The target is TusB from Salinimonas, a subunit of a bacterial sulfurtransferase complex, and the sequence used here may cover just one domain of the protein.

Target sequence: MLISISNTTLSDDRLCMLRSMQNASVVLMGDGVYLCERLNDMGVDVMVYQPDAQTRGVDTSKYRTLNAASLVNLSDNHKTWVSW

The starting binder, a miniprotein of 94 residues: SPPPTEAEERAASEAQIRVYSRLASGADPDEVEREVDRVPNPLARAGAREVLRLFRAGRQDDAMESMESGRNTDVLVEALQNGPPDLRDRYLSQ

A model of the two together, with the target as the first chain:
Amino acid sequence: MLISISNTTLSDDRLCMLRSMQNASVVLMGDGVYLCERLNDMGVDVMVYQPDAQTRGVDTSKYRTLNAASLVNLSDNHKTWVSW
Amino acid sequence: SPPPTEAEERAASEAQIRVYSRLASGADPDEVEREVDRVPNPLARAGAREVLRLFRAGRQDDAMESMESGRNTDVLVEALQNGPPDLRDRYLSQ
Repeated sequence: MLISISNTTLSDDRLCMLRSMQNASVVLMGDGVYLCERLNDMGVDVMVYQPDAQTRGVDTSKYRTLNAASLVNLSDNHKTWVSW
Repeated sequence: SPPPTEAEERAASEAQIRVYSRLASGADPDEVEREVDRVPNPLARAGAREVLRLFRAGRQDDAMESMESGRNTDVLVEALQNGPPDLRDRYLSQ
């Protein structure tokens, strides 16, 4: 499963699910890029959509990043895509 | 039957996520089943029961994949518009 996060807040149930998933990819995009430090500190391995981080001035040097091509390739590697 | 409303779809998604979260945190599956049985929305209750069934069967990845999903078309459209031309050609050929 690919989970894309564009919201700056997540419910407790969603946070629990993120910490518990085994074969999922988490991508931060839009305003969700601001969550990178918080989710990383919780042990959630995240990728950051670089165009959205760049426009928001978010430092992504510590995270894996995606461009348009790699985002599309990632989406092809998962059966489902859920947008939060 | 008419299609589900946006509120009904959101309730179904939240019920599925709730069940997954409870079971992944080590909650008693019989307690979770009683919670699911109290879900008033039939669509939400059915989706939550399927997550519970798959998770109890040791099929946690299948339980995750059973959740309602859709392609994030807005993000894909943006990627295709801002990406290289061969990316668009790949999608048009599918």

The site on TusB takes in a helical stretch carrying D13, R14, M17 and S20, the loop from M21 to N23, and a second helical stretch from A68 to D76. Strand residues M1, T80, W81, V82 and W84 also contribute. The binder meets this surface with its first, fourth, fifth and sixth helices and the loop between the fourth and fifth.

All structures and outcomes described here are computed from models of the interface, and none is measured. Each trial makes one replacement in the best design so far, called the reference, which at the outset is the starting binder.

## Trial 1: S69→K

S69 lies in the binder's loop after the fourth helix, where it rests against target T80. In this binder, S69→K is predicted to reduce binding. The variant has no reliable modelled pose, so the contacts of the lysine are unknown. A positive charge may be unwelcome near this strand, which follows the target's own K79. Serine stays.

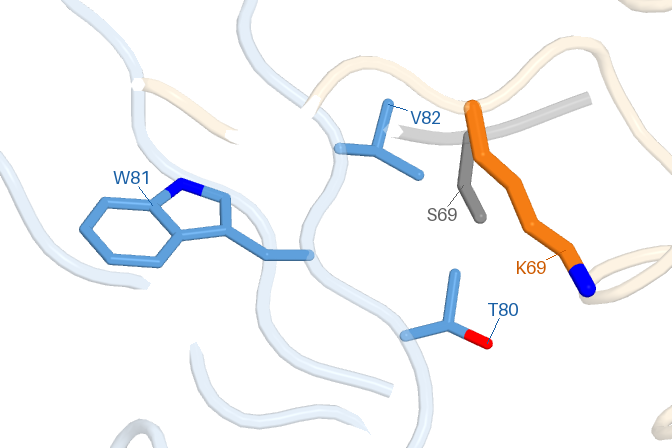
S69→K beside target T80, W81 and V82, with the old side chain in gray, the new one in orange and target residues in blue. Each close-up shows one of several predicted models, with close polar atoms joined by dashes; the description keeps to bonds found in a majority of the models.

## Trial 2: R71→I

R71, in the same binder loop, forms a salt bridge with target D76. The predicted affinity of variant R71→I is far lower than that of the reference, and the model cannot place it with confidence. Isoleucine has neither the charge nor the reach to pair with the aspartate, which is a likely cause of the loss. Arginine is retained.

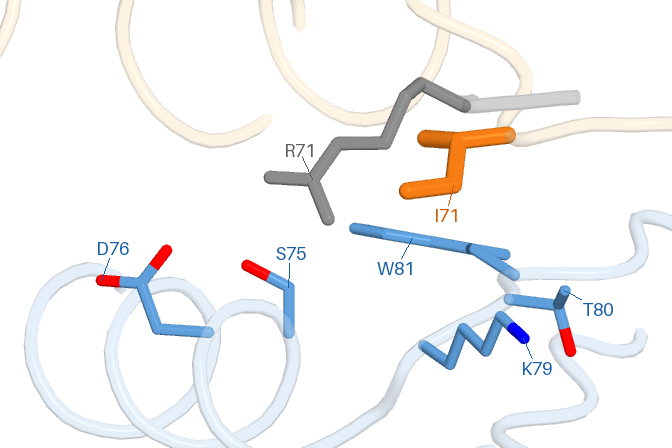
R71→I with target S75, D76, K79, T80 and W81.

## Trial 3: I17→L

Binder I17 projects from the first helix into a patch formed by target D13, R14, M17 and W84. I17→L is predicted to be unfavorable for binding, and no dependable pose emerges. Leucine matches isoleucine in size and is similarly hydrophobic, but it branches one carbon farther from the backbone. The patch therefore seems to recognize shape as well as nonpolar character, and the reference keeps I17.

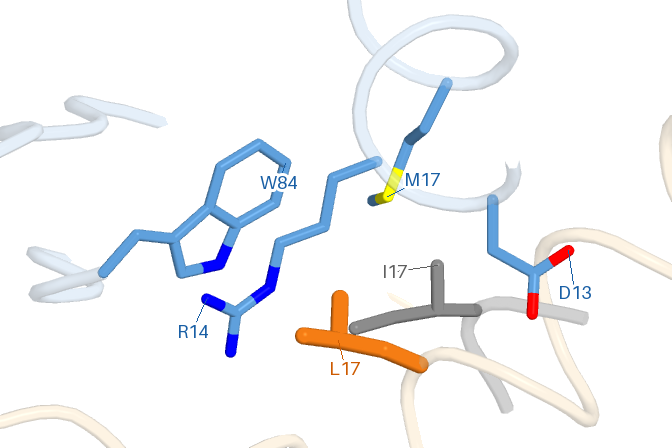
I17→L with target D13, R14, M17 and W84.

## Trial 4: E65→K

E65, on the binder's fourth helix, lies against target M1 and makes hydrogen bonds to its backbone and to target T80. Reversing the charge with E65→K weakens the predicted affinity and leaves the binding geometry uncertain. A lysine side chain cannot accept hydrogen bonds as a carboxylate does, and it may also be repelled by nearby target K79. The replacement is dropped.

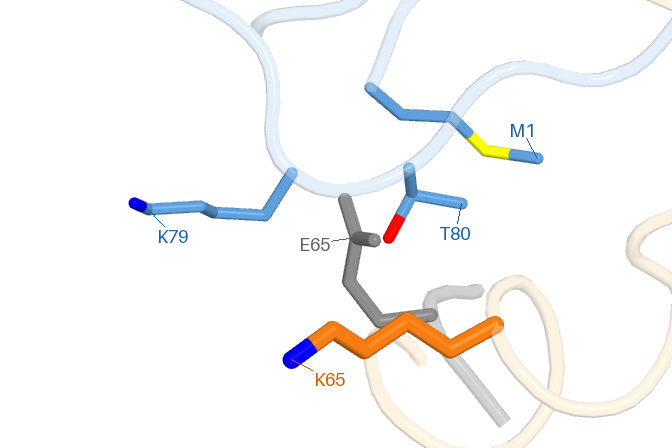
E65→K with target M1, K79 and T80.

## Trial 5: S69→E

This trial returns to the binder serine that touches target T80. The S69→E variant is expected to keep about the same affinity as the reference.

The glutamate lies against target V82 and forms a hydrogen bond with the backbone of target S83. Elsewhere, binder R71 gains a hydrogen bond to target S75 and binder L76 meets target V72, while binder R90 loses its salt bridge to target D76. These changes may roughly cancel. Since glutamate is tolerated and lysine is not, charge probably matters more here than length. With no clear gain, S69 remains.

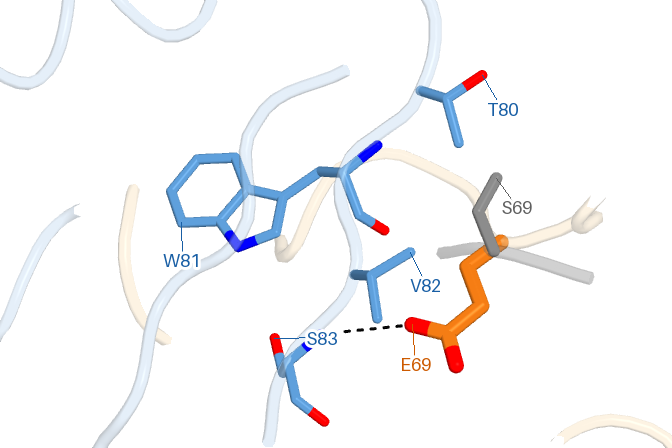
S69→E with target T80, W81, V82 and S83.

## Trial 6: V75→A

Consider next V75→A on the binder's fifth helix, where the valine nestles among target M29, L71 and W81. The replacement is predicted to hurt binding severely, and the variant finds no convincing pose. Removing the valine's methyl groups probably leaves a gap in this hydrophobic cluster, giving up both close packing and the burial of nonpolar surface. Valine stays.

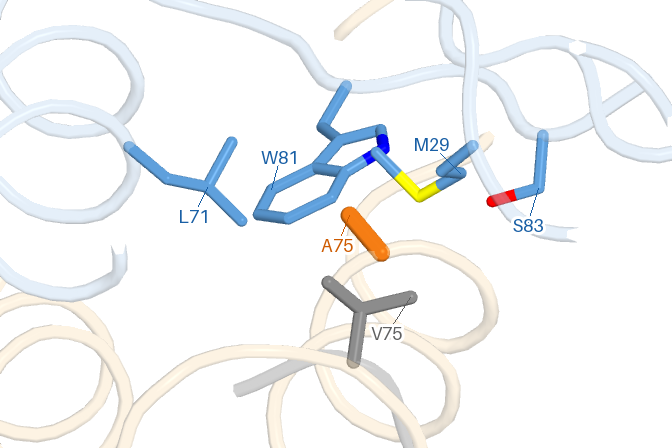
V75→A with target M29, L71, W81 and S83, the variant laid onto the earlier design's pose.

## Trial 7: A24→Y

A24, on the binder's first helix, only grazes target S20. In this binder, A24→Y sharply reduces predicted binding, and the model settles on no trustworthy arrangement of the complex. A light contact need not mean that there is room to fill. The tyrosine ring may collide with the target or crowd the binder's own helices, so the alanine is kept.

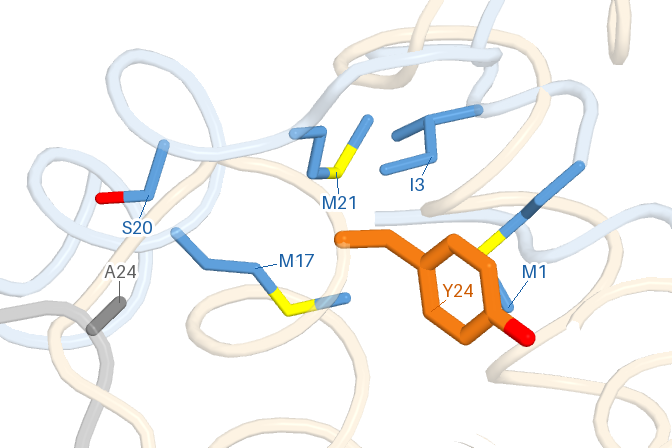
A24→Y with target M1, I3, M17, S20 and M21, the variant laid onto the earlier design's pose.

## Trial 8: R18→K

Binder R18 reaches from the first helix to make a salt bridge with target D13. For variant R18→K, computed affinity is lower than for the reference, and the pose is unresolved. The charge is conserved, so the difference may be geometric: arginine reaches farther, and its flat guanidinium group can engage both oxygens of a carboxylate. R18 is retained.

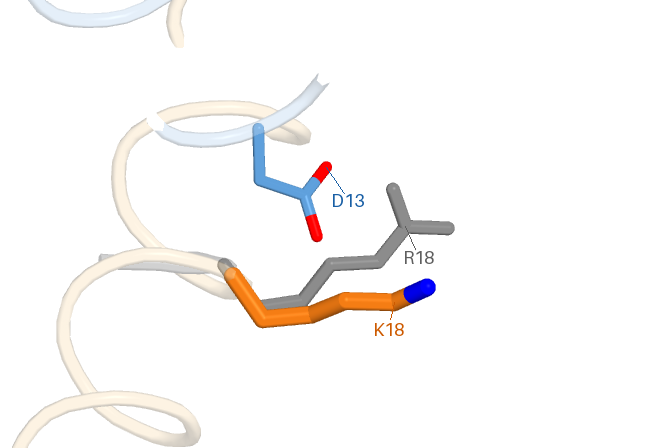
R18→K with target D13.

## Trial 9: M67→F

M67 sits in the binder's loop just beyond the fourth helix and contacts target M17. M67→F is predicted to be strongly favorable for binding.

The phenylalanine keeps the contact with target M17 and also reaches target M1, while binder L76 comes to rest on target V72. Methionine side chains pack well against aromatic rings, and this rigid ring probably fills the space between them better than a flexible chain does. The variant becomes the reference.

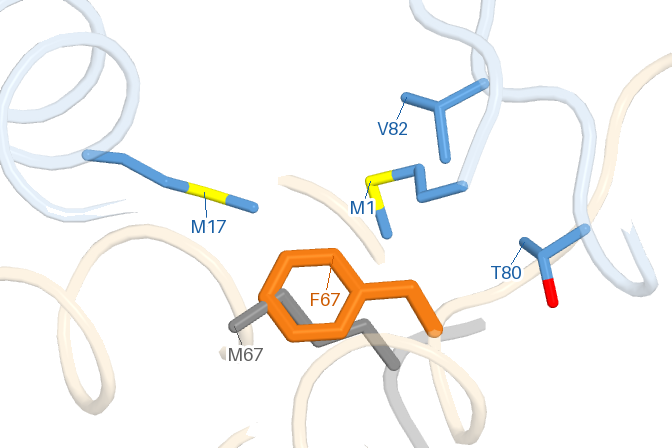
M67→F with target M1, M17, T80 and V82.

## Trial 10: F67→W

The binder's newly placed F67 lies against target M1 and M17. Enlarging the ring with F67→W greatly weakens the predicted affinity.

Tryptophan still touches both methionines and adds target V82, and binder Y20 gains a contact with target M21. These added contacts do not explain the loss. The indole may be too bulky to sit without strain, or its polar NH may lack a partner. Phenylalanine is kept.

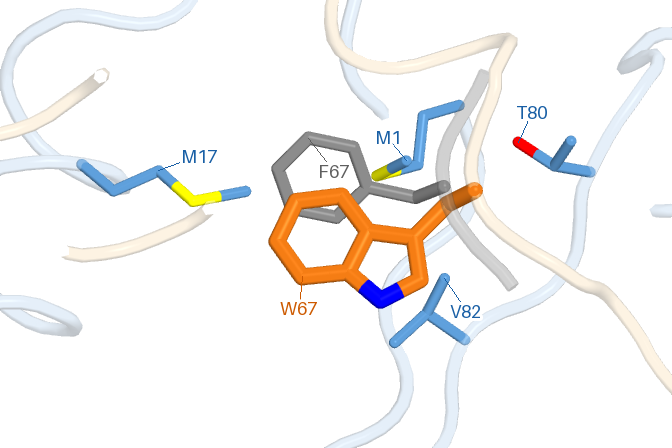
F67→W with target M1, M17, T80 and V82.

## Trial 11: M64→Q

M64, on the binder's fourth helix, lies across target M1 and M21. The M64→Q variant is predicted to gain affinity.

Glutamine preserves that packing and adds a hydrogen bond to the backbone of target Q22. Binder Y20 also regains its starting contact with target M21, and binder Q60 its hydrogen bond to the backbone of target S20. The position appears to suit a side chain with a nonpolar stem for the methionines and a polar tip for the target's loop. The reference now carries M64→Q/M67→F.

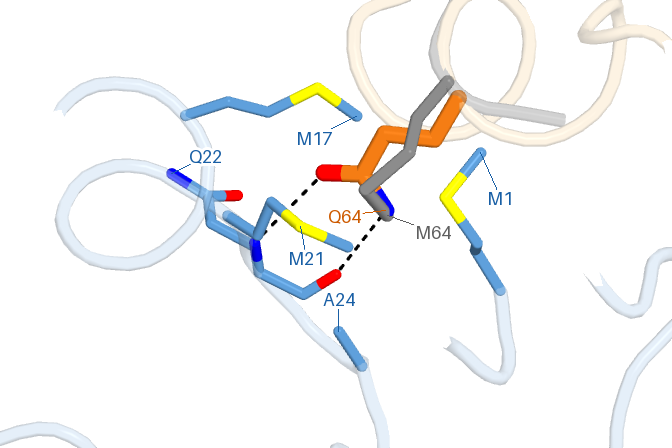
M64→Q with target M1, M17, M21, Q22 and A24.

## Trial 12: E78→R

The next replacement is E78→R, on the binder's fifth helix. The glutamate rests on target A68 in the reference, and in the starting design it lies close to the like charge of target D52. The change is predicted to hurt binding badly.

The arginine merely brushes target M29. Binder L76 picks up target W81, but binder R71 loses that residue, binder V75 leaves target A68, and binder E65 loses its hydrogen bond to the backbone of target T80. No salt bridge to D52 appears, and the longer side chain seems instead to shift the helix and the loop before it. E78 stays.

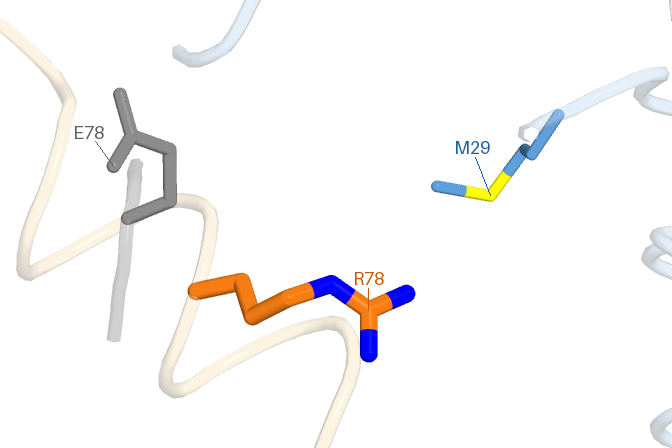
E78→R with target M29, the old binder laid onto the new pose.

## Trial 13: S13→N

S13, on the binder's first helix, has no consistent contact with the target. In this binder, S13→N reduces predicted binding.

The asparagine makes only glancing contact with target V82, and binder E65 gains a hydrogen bond to the backbone of target K79. Neither change accounts for the decline, although asparagine's poor fit to helices could contribute. The reference keeps serine.

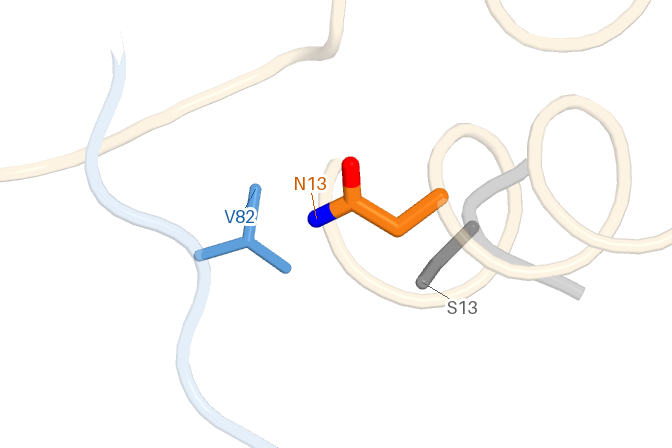
S13→N with target V82.

## Trial 14: N72→A

Binder N72, at the end of the loop leading into the fifth helix, lies against target W81. Modelled affinity for variant N72→A is much lower than for the reference.

Alanine still touches target W81, and binder L76 joins it there. However, the hydrogen bond between the backbones of binder G70 and target W81 disappears, as do the contacts of binder E65 with target K79 and binder V75 with target A68. Asparagine often stabilizes turns and the starts of helices, so it may hold the loop in the shape needed to pair with the target's strand. N72 is retained.

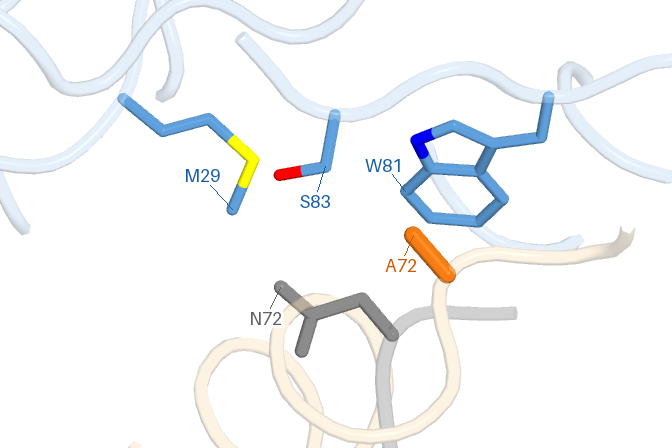
N72→A with target M29, W81 and S83.

## Trial 15: T73→R

T73, near the start of the binder's fifth helix, makes no lasting contact with the target. T73→R is predicted to be strongly unfavorable for binding.

The arginine finds no steady partner on the target either, yet contacts around it change. Binder V75 and E78 both leave target A68, with V75 moving to target M29. Binder N72 gains a hydrogen bond to target S83, and binder E65 gives up target K79 while adding a backbone hydrogen bond to target T80. The effect is probably indirect, through the seating of the fifth helix. Threonine stays.

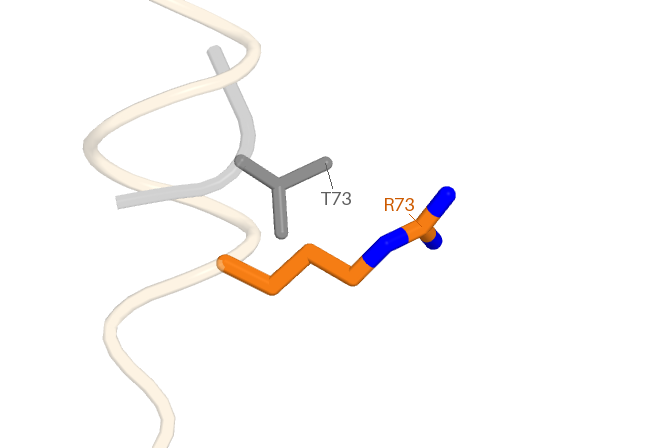
T73→R, with no target residue close enough to be drawn.

## Trial 16: I17→T

Binder I17 still occupies the patch of target D13, R14, M17 and W84. I17→T greatly weakens the predicted affinity, and no credible pose is found. Threonine branches at the same carbon as isoleucine, but it is smaller and polar. Taken with the leucine result, this suggests that the patch needs both the nonpolar bulk and the particular shape of isoleucine, which remains in place.

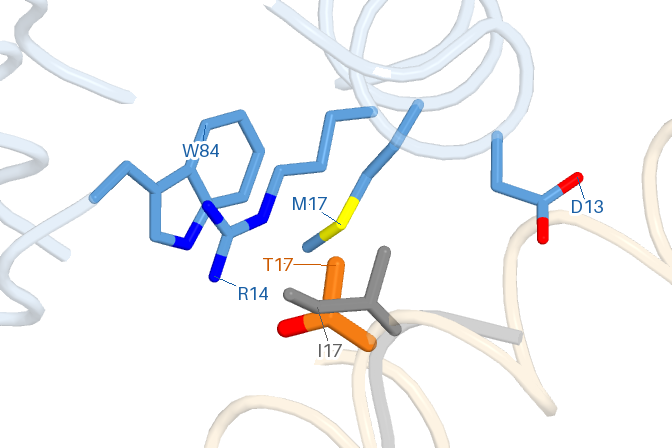
I17→T with target D13, R14, M17 and W84.

## Trial 17: V75→T

In the current reference, binder V75 contacts target A68, L71 and W81. The V75→T variant is predicted to lose affinity.

The threonine holds no stable contact with the target. Binder L76 and L87 pick up target W81 and A68 respectively. Binder R71 loses target W81, and binder E65 stops packing against target M1 and K79, though it adds a backbone hydrogen bond to target T80. Threonine has nearly the shape of valine, so the likely cost is placing a hydroxyl in a hydrophobic cluster. Along with the alanine result, this points to a need for both size and nonpolar character, and valine is kept.

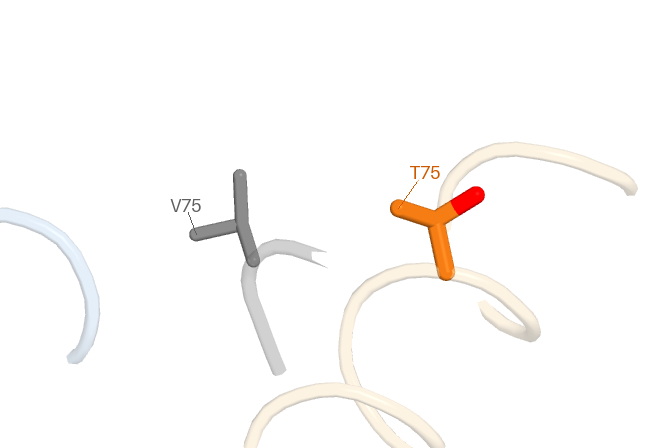
V75→T, with the old binder laid onto the new pose and no target residue close enough to be drawn.

## The resulting design

The best design overall is M64→Q/M67→F. Its modelled interface is confident, and it is predicted to bind far better than the starting binder.

Its sequence: SPPPTEAEERAASEAQIRVYSRLASGADPDEVEREVDRVPNPLARAGAREVLRLFRAGRQDDAQESFESGRNTDVLVEALQNGPPDLRDRYLSQ

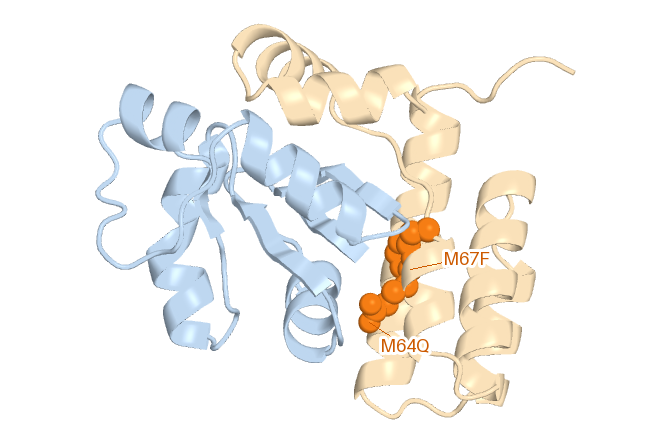
The whole final complex, with the target in pale blue, the binder in pale orange and the side chains that differ from the start as orange spheres.

## What TusB asks of a binder

The predictions favor closely fitted nonpolar side chains at the heart of the interface. In the binder, these are isoleucine at 17 against target M17 and W84, phenylalanine at 67 against target M1 and M17, and valine at 75 against target L71 and W81. At binder position 64, they favor glutamine, which packs on the target's methionines and also bonds to the backbone of target Q22.

Among the binder's polar residues, the models prefer arginine at 18 for target D13, arginine at 71 for target D76, and glutamate at 65 for target M1 and T80. Asparagine at 72 appears to support the backbone pairing of binder G70 with target W81. Binder position 69 accepts serine or glutamate.

The predictions argue against lysine at binder positions 18, 65 and 69, tryptophan at 67, and smaller or more polar residues at 17 and 75, with even leucine falling short at 17. They also disfavor enlarging binder residues that touch the target lightly or not at all, as seen with asparagine at 13, tyrosine at 24, and arginine at 73 and 78.